Scientist: The starting design is a 94-residue minibinder: QVSEEEIENLKGNFPLNVEDPETGELTDFYVFPSSRKIGGNLYFLATPEDPEKVDEEDHEYWVVRATADMTEAQIAEEIRRVAQRVMAARRAAQ

Its target is a LytTR family transcriptional regulator from Bacillota, possibly a single domain of it: MQVKIMEDDTIEETIITIRCRKKDEKIKTLVSILQMQDHKLIGRYRGEDYMVSLDDIFYIETIDKQVYLYTQTTIYTSDLRLYEIEERCIEYDFLRASKSTIINFQKIQSLRPDLDGRIQVTMKNDKKLFVSRQYAPILKKRLGVLK

Predicted starting complex, target first:
């Protein structure tokens, strides 16, 4: 494997280009290591793969067995399952909101307990989400004020 | 950085008087003294409603984030920014 490093003072972010004959398990492992170091996940949009910053993700949701990464501007698909995202991002501000949803706590504006035992979450982009009854007690315990 | 002593001094749930930037009116804003570490950040909860007068389940809890590199002055300014957003949100809802 050859590595070329080219300095370019005109770019805002480091670009990593992998030229390979086939995207096999060795390449997938290498990409996974790079994602963990840079706080990013691979998201697919219009057939292309992107490195999506965790700081741009508002929430992550599974719909019909497909995982989606919701950002301000773009909805990406992911090949990872939610539990894999939780494991890779354990040191990040992600919190499981339900069996199907992970929320980025950095993007939460406010929380309101609901009468049915859920917690209504208002995101900084005004999107409203819910923490399910199964997960609400876990969040309340971590926050210490919502008994 | 916020010290444990300063956090303990907030245990009384003192209102913070925050000036509305549009009207000049002082409004009480209640910061819960406990912070929580989630990932690499500290989080405080706050409410415009007096915790002694409104039941817990009727509150809306606003989230204040303090990054690890924030000074005490920067955290106070972030609390003021959140309070101003709360005032704007309540005005828009009326």
């Amino acid at each position: 494997m050859q590595v070329k490093i080219m300095e370019d003072d005109t770019i805002e972010e480091t670009i990593i280009t992998i030229r390979c004959r086939k995207k096999d398990e060795k390449i997938k492992t290498l990409v996974s290591i790079l994602q963990m170091q840079d706080h990013k996940l691979i998201g697919r949009y219009r057939g292309e793969d992107y490195m999506v910053s965790l700081d741009d993700i508002f929430y992550i949701e599974t719909i019909d067995k497909q995982v989606y990464l919701y950002t301000q501007t773009t909805i990406y698909t992911s090949d990872l399952r939610l539990y894999e995202i939780e494991e890779r991002c354990i040191e990040y501000d992600f919190l499981r909101a339900s069996k199907s949803t992970i929320i980025n706590f950095q993007k939460i504006q406010s929380l309101r307990p609901d009468l049915d035992g859920r917690i209504q979450v208002t995101m900084k982009n005004d999107k409203k989400l819910f923490v399910s009854r199964q997960y609400a007690p876990i969040l309340k315990k971590r926050l210490g004020v919502l008994k | 950085q916020v010290s444990e002593e300063e956090i303990e001094n907030l245990k009384g749930n003192f209102p913070l008087n925050v000036e509305d930037p549009e009207t000049g009116e002082l409004t009480d804003f209640y910061v819960f003294p406990s912070s929580r570490k989630i990932g690499g950040n500290l989080y405080f909860l706050a409410t415009p409603e007096d915790p002694e007068k409104v039941d817990e389940e009727d509150h809306e809890y606003w989230v204040v984030r303090a990054t690890a590199d924030m000074t005490e002055a920067q955290i106070a300014e972030e609390i003021r920014r959140v309070a101003q957003r709360v005032m704007a949100a309540r005005r828009a809802a009326q």

How does the binder sit?

Colleague: Every structure and outcome here is computed, not measured. The binder's fourth strand pairs with a target strand, Tyr61 and Val63 making backbone hydrogen bonds to target Leu111 and Gln109. Binder Asn41 and Tyr43 hydrogen-bond to target Asp93, while binder Ile38 and Leu45 meet a hydrophobic surface including Phe105, Leu143 and Val145.

Scientist: What does isoleucine in place of the binder's His59 do?

Colleague: It ranks higher and becomes the parent sequence. Both side chains only graze target Leu111, Arg112 and Pro113, so the contacts don't explain the gain.

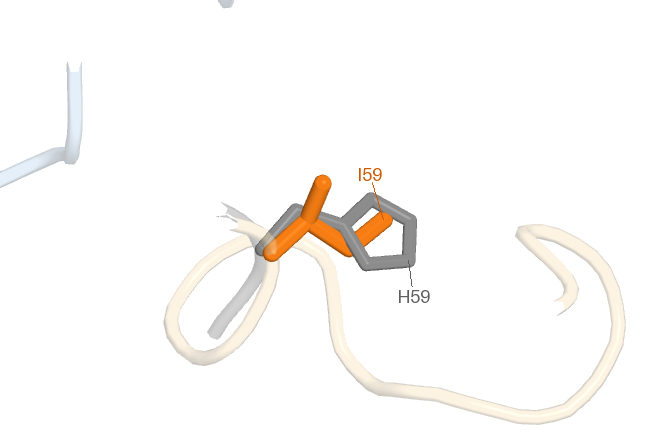
Isoleucine (orange) in place of binder His59 (gray), with no target residue, otherwise blue, near enough to draw. Throughout, dashed lines are the polar contacts of just the one model drawn; the text counts only contacts that most of the models share.

Scientist: And arginine in place of Tyr43?

Colleague: That is predicted to be harmful, so tyrosine stays. Arginine keeps touching target Phe105 and turns the hydrogen bond with Asp93 into a salt bridge, but sits near target Arg142. Repulsion there, and lost packing by binder Ile38, may outweigh the bridge.

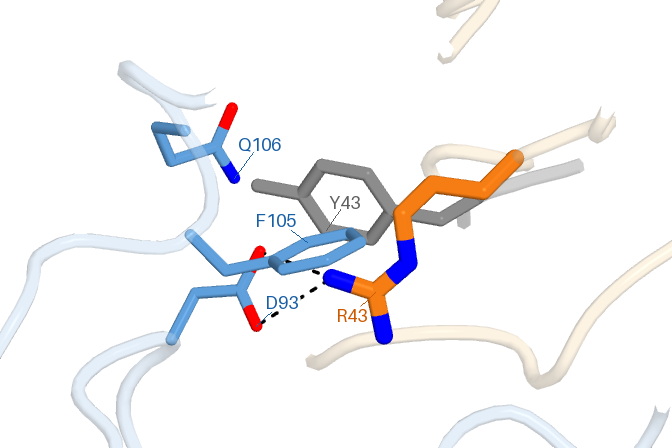
Arginine in place of Tyr43, beside target Asp93, Phe105 and Gln106.

Scientist: What about leucine in place of Val63, with proline in place of Ala68?

Colleague: This variant is more likely to bind, by the model, and both replacements carry forward. Leucine keeps the backbone bond to target Gln109 and the contact with Phe105, while its other packing moves from Gln109 to Ile108. Position 68 has no lasting target contact either way, but neither replacement can be credited alone.

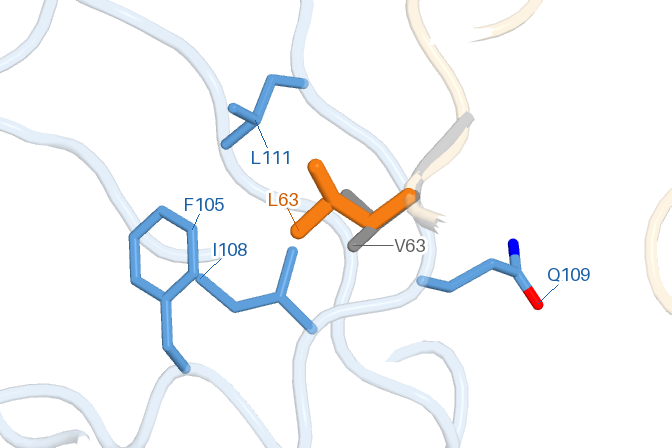
Leucine in place of Val63, among target Phe105, Ile108, Gln109 and Leu111.

Scientist: Methionine in place of Tyr43, and lysine in place of Glu60?

Colleague: The pair ranks far lower and is dropped. Methionine loses tyrosine's contacts with target Asp93 and Phe105. Lysine gives up the hydrogen bond to target Ser110 and brings positive charge near Arg112 and Lys128. Either could be costly.

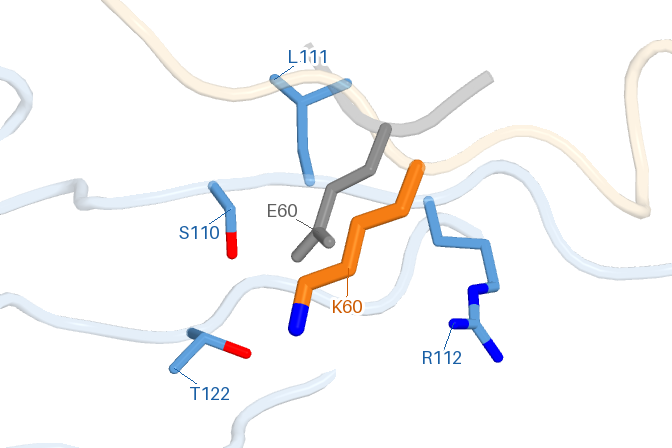
Lysine in place of Glu60, near target Ser110 and Arg112.

Scientist: Take methionine in place of both Lys37 and Glu60, isoleucine in place of Leu45, and tryptophan in place of Arg65.

Colleague: Together they are predicted to be strongly deleterious, and the parent sequence stands. Isoleucine adds contact with target Leu143 and tryptophan with Phe105, but the methionines lose hydrogen bonds to target Arg142 and Ser110, and the binder shifts. The added packing apparently cannot compensate.

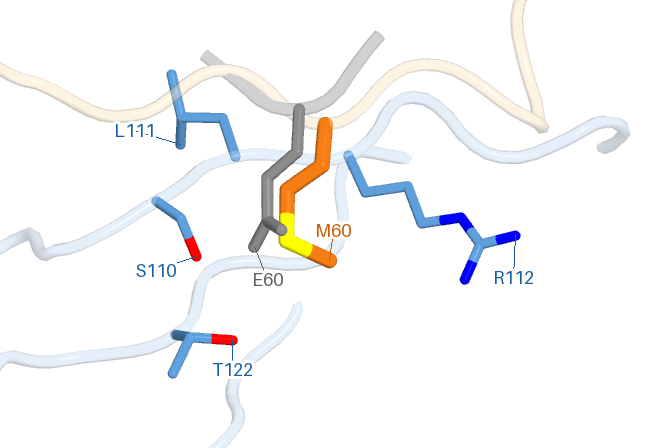
Methionine in place of Glu60, near target Ser110 and Arg112.

Scientist: How about tryptophan in place of Arg36, with glutamate in place of Asn41?

Colleague: By the model, that is much less likely to bind, so neither is kept. Tryptophan rests against target Phe105 and Leu143 but loses arginine's hydrogen bond to the Arg142 backbone. Glutamate loses asparagine's bond to target Asp93, plausibly because carboxylates repel each other.

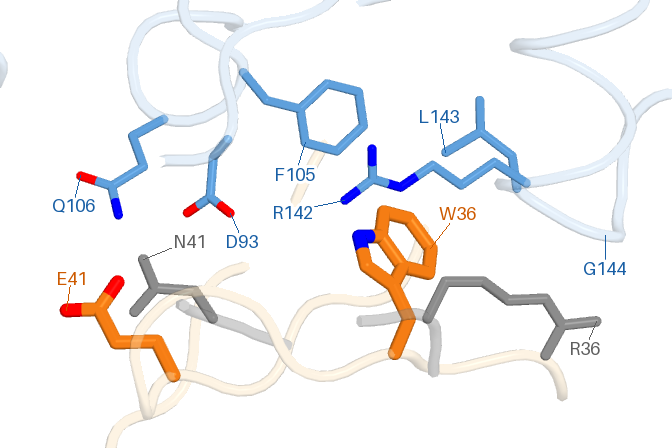
Tryptophan in place of Arg36 and glutamate in place of Asn41, with target Asp93, Phe105, Arg142 and Leu143.

Scientist: Tyrosine in place of Gly39, threonine in place of Asn41, valine in place of Leu45, and serine in place of Trp62?

Colleague: This variant ranks far lower and is set aside. Tyrosine gains packing against target Ile90, Glu91 and Tyr92, and valine still meets Val145. However, threonine loses the bond to target Asp93, and little serine hardly reaches Gln109 and Ser110, where tryptophan lies in the parent sequence. Those losses may dominate.

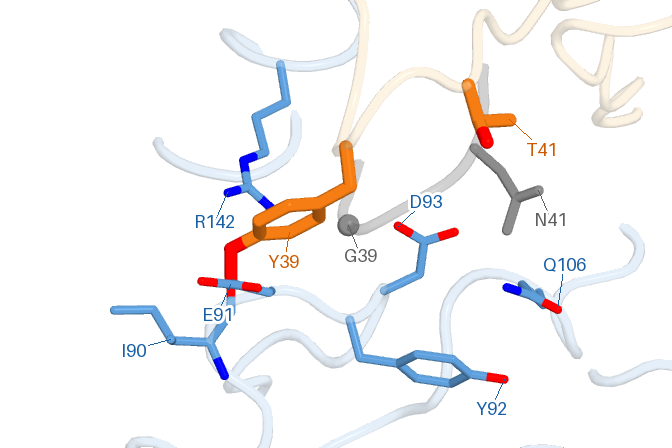
Tyrosine in place of Gly39 and threonine in place of Asn41, by target Ile90 through Asp93.

Scientist: What of aspartate in place of Phe32, leucine in place of Lys37, arginine in place of Glu57, and glutamine in place of Ile59?

Colleague: They are predicted to be harmful, and none carries forward. Backbone hydrogen bonds disappear between binder position 37 and target Arg142, and between binder Gly40 and target Glu91. The other replaced positions have marginal contact at most, so the cause is uncertain.

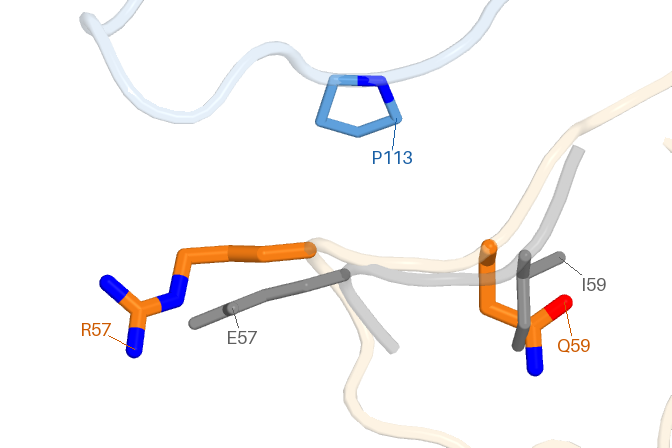
Glutamine in place of Ile59 and arginine in place of Glu57, near target Pro113.

Scientist: And glutamate in place of Arg36?

Colleague: It is predicted to be beneficial and joins the parent sequence. Arginine lies against target Arg142, bonding to its backbone. Glutamate makes a salt bridge with that residue, and the binder backbone at positions 35 and 36 pairs with it too. Exchanging a like charge for an opposite one probably helps.

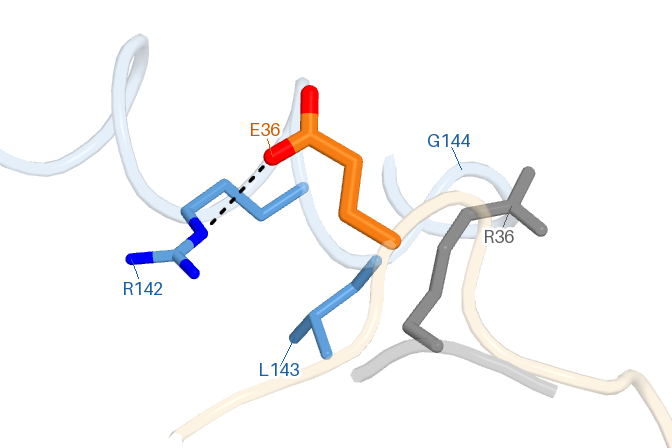
Glutamate in place of Arg36, beside target Arg142, Leu143 and Gly144.

Scientist: Glutamine in place of Ile38?

Colleague: That ranks lower, so isoleucine remains. Glutamine keeps contact with target Asp93 and Phe105 and hydrogen-bonds to Arg142, but loses Leu95, while binder Lys37 loses its own bond to Arg142. This partly hydrophobic site seems to prefer a nonpolar side chain.

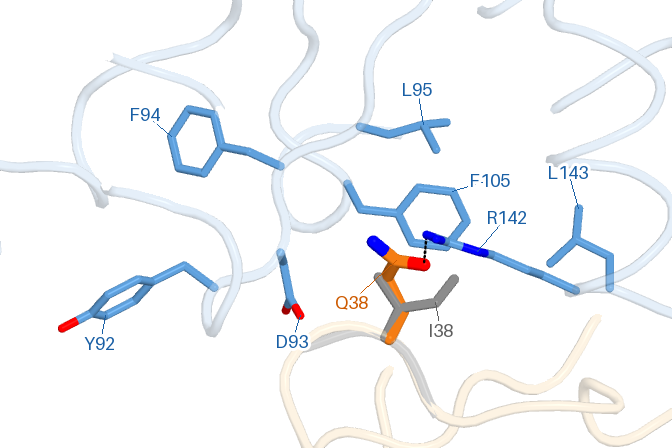
Glutamine in place of Ile38, among target Asp93, Leu95, Phe105 and Arg142.

Scientist: Consider lysine in place of Ser35, arginine in place of Lys37, phenylalanine in place of Leu45, and valine in place of Leu63.

Colleague: The combination ranks higher and becomes the parent sequence. Phenylalanine adds target Phe105 and Leu111 to leucine's contacts with Leu143 and Val145, and valine adds packing against Gln109. Binder position 35 trades a bond to target Gly144 for backbone pairing with Leu143, while position 37 loses its bond to Arg142. The individual contributions aren't separated here.

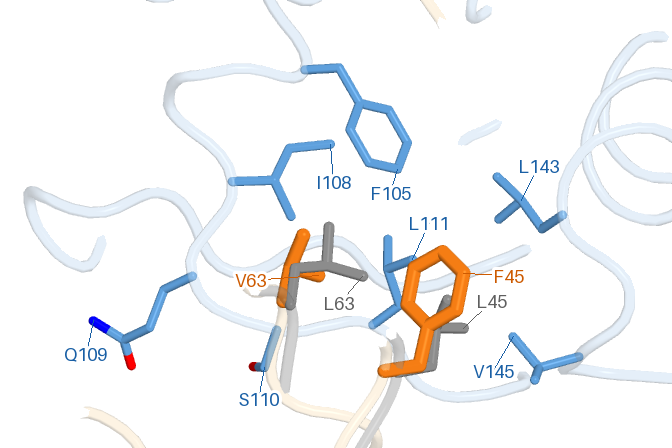
Valine in place of Leu63 and phenylalanine in place of Leu45, with target Phe105, Gln109, Leu111, Leu143 and Val145.

Scientist: Threonine in place of Ser34, histidine in place of Arg37, tyrosine in place of Phe45, and aspartate in place of Glu57?

Colleague: The model makes this variant less likely to bind, and it is dropped. Threonine and aspartate gain contact with target Leu143 and Leu115, and position 37 stays peripheral. Tyrosine loses target Phe105, and hydrogen bonds from binder Lys35 to Arg142 and binder Glu56 to Leu146 vanish. The hydroxyl may suit that nonpolar patch poorly, though it isn't tested alone.

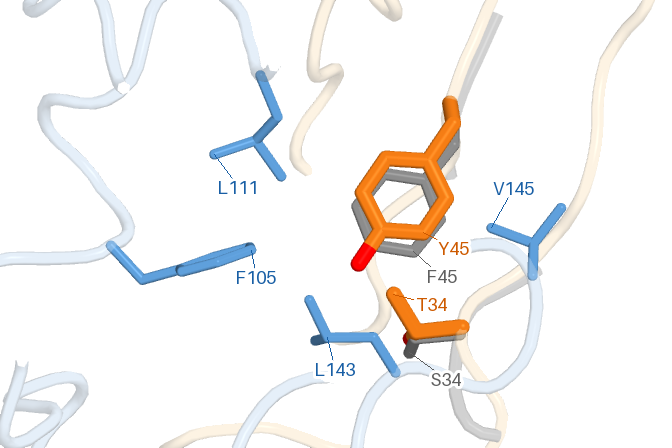
Tyrosine in place of Phe45 and threonine in place of Ser34, with target Phe105, Leu111, Leu143 and Val145.

Scientist: What does leucine in place of Phe45 do by itself?

Colleague: It is predicted to be neutral, and phenylalanine stays. Leucine keeps target Leu143 and Val145 but not Phe105 or Leu111. The ring's extra reach therefore seems dispensable, and is unlikely to explain the earlier gain alone.

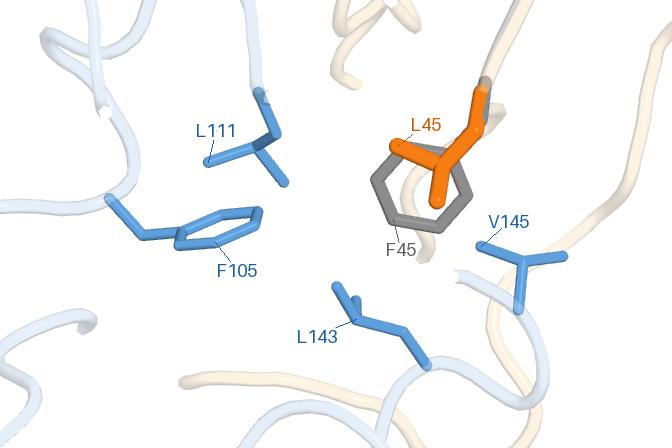
Leucine in place of Phe45, with target Phe105, Leu111, Leu143 and Val145.

Scientist: Aspartate in place of Phe45?

Colleague: That is predicted to be deleterious and isn't kept. Of the ring's contacts only target Val145 remains, and binder Lys35 and Glu36 lose some backbone pairing. Placing a charge among hydrophobic residues probably carries a desolvation cost.

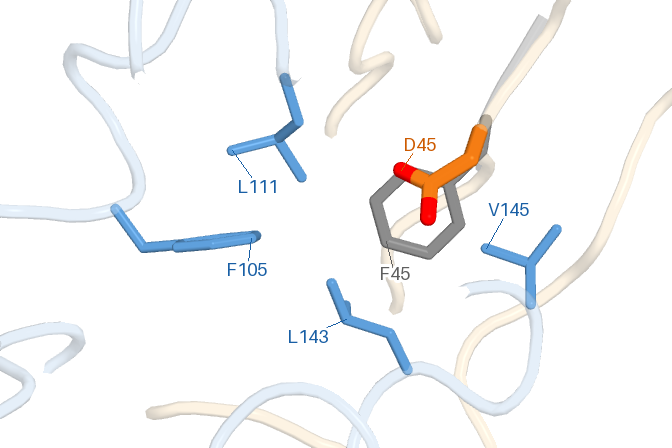
Aspartate in place of Phe45, with target Phe105, Leu111, Leu143 and Val145.

Scientist: And isoleucine in place of Phe45?

Colleague: It ranks about the same, leaving the parent sequence unchanged. Isoleucine keeps target Val145 and picks up Leu146 while losing the ring's other contacts, suggesting that hydrophobic character matters more here than exact shape.

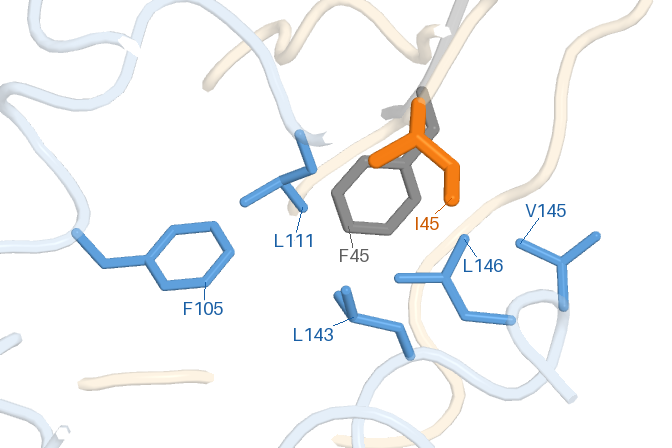
Isoleucine in place of Phe45, with target Phe105, Leu111, Leu143, Val145 and Leu146.

Scientist: Which design comes out best overall?

Colleague: The one differing from the start by Lys35, Glu36, Arg37, Phe45, Ile59 and Pro68, with Val63 restored. It ranks far higher than the starting design, and its interface is confidently predicted: QVSEEEIENLKGNFPLNVEDPETGELTDFYVFPSKERIGGNLYFFATPEDPEKVDEEDIEYWVVRATPDMTEAQIAEEIRRVAQRVMAARRAAQ

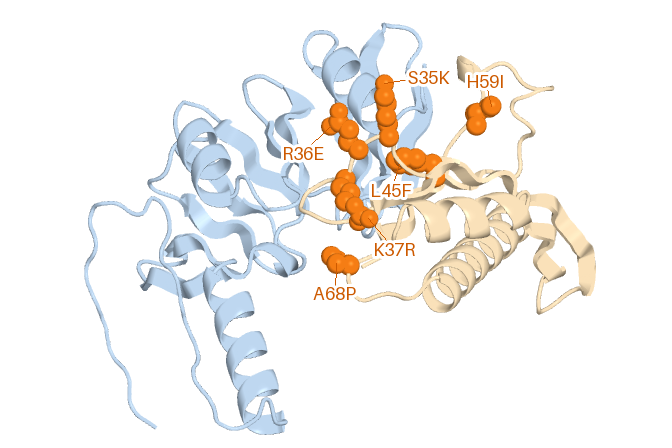
The final complex, with the target pale blue, the binder pale orange, and side chains that differ from the start as orange spheres.

Scientist: So what does this target want from a binder?

Colleague: The predictions favor backbone pairing, from binder positions 61 and 63 to target Leu111 and Gln109, and from positions 35 and 36 to the stretch at Arg142. They favor glutamate at 36 facing that arginine, and nonpolar side chains on the hydrophobic surface: isoleucine at 38, valine or leucine at 63, and phenylalanine, leucine or isoleucine at 45. Isoleucine at 59 is preferred without a clear structural reason.

They also favor keeping binder Tyr43 and Asn41 bonded to target Asp93, binder Glu60 beside target Ser110 and Arg112, and the bulk of binder Trp62, though of these only Tyr43 is tested alone. They argue against arginine at 43, glutamine at 38, aspartate at 45, and combinations that add packing at the expense of the hydrogen bonds to target Asp93 or Ser110.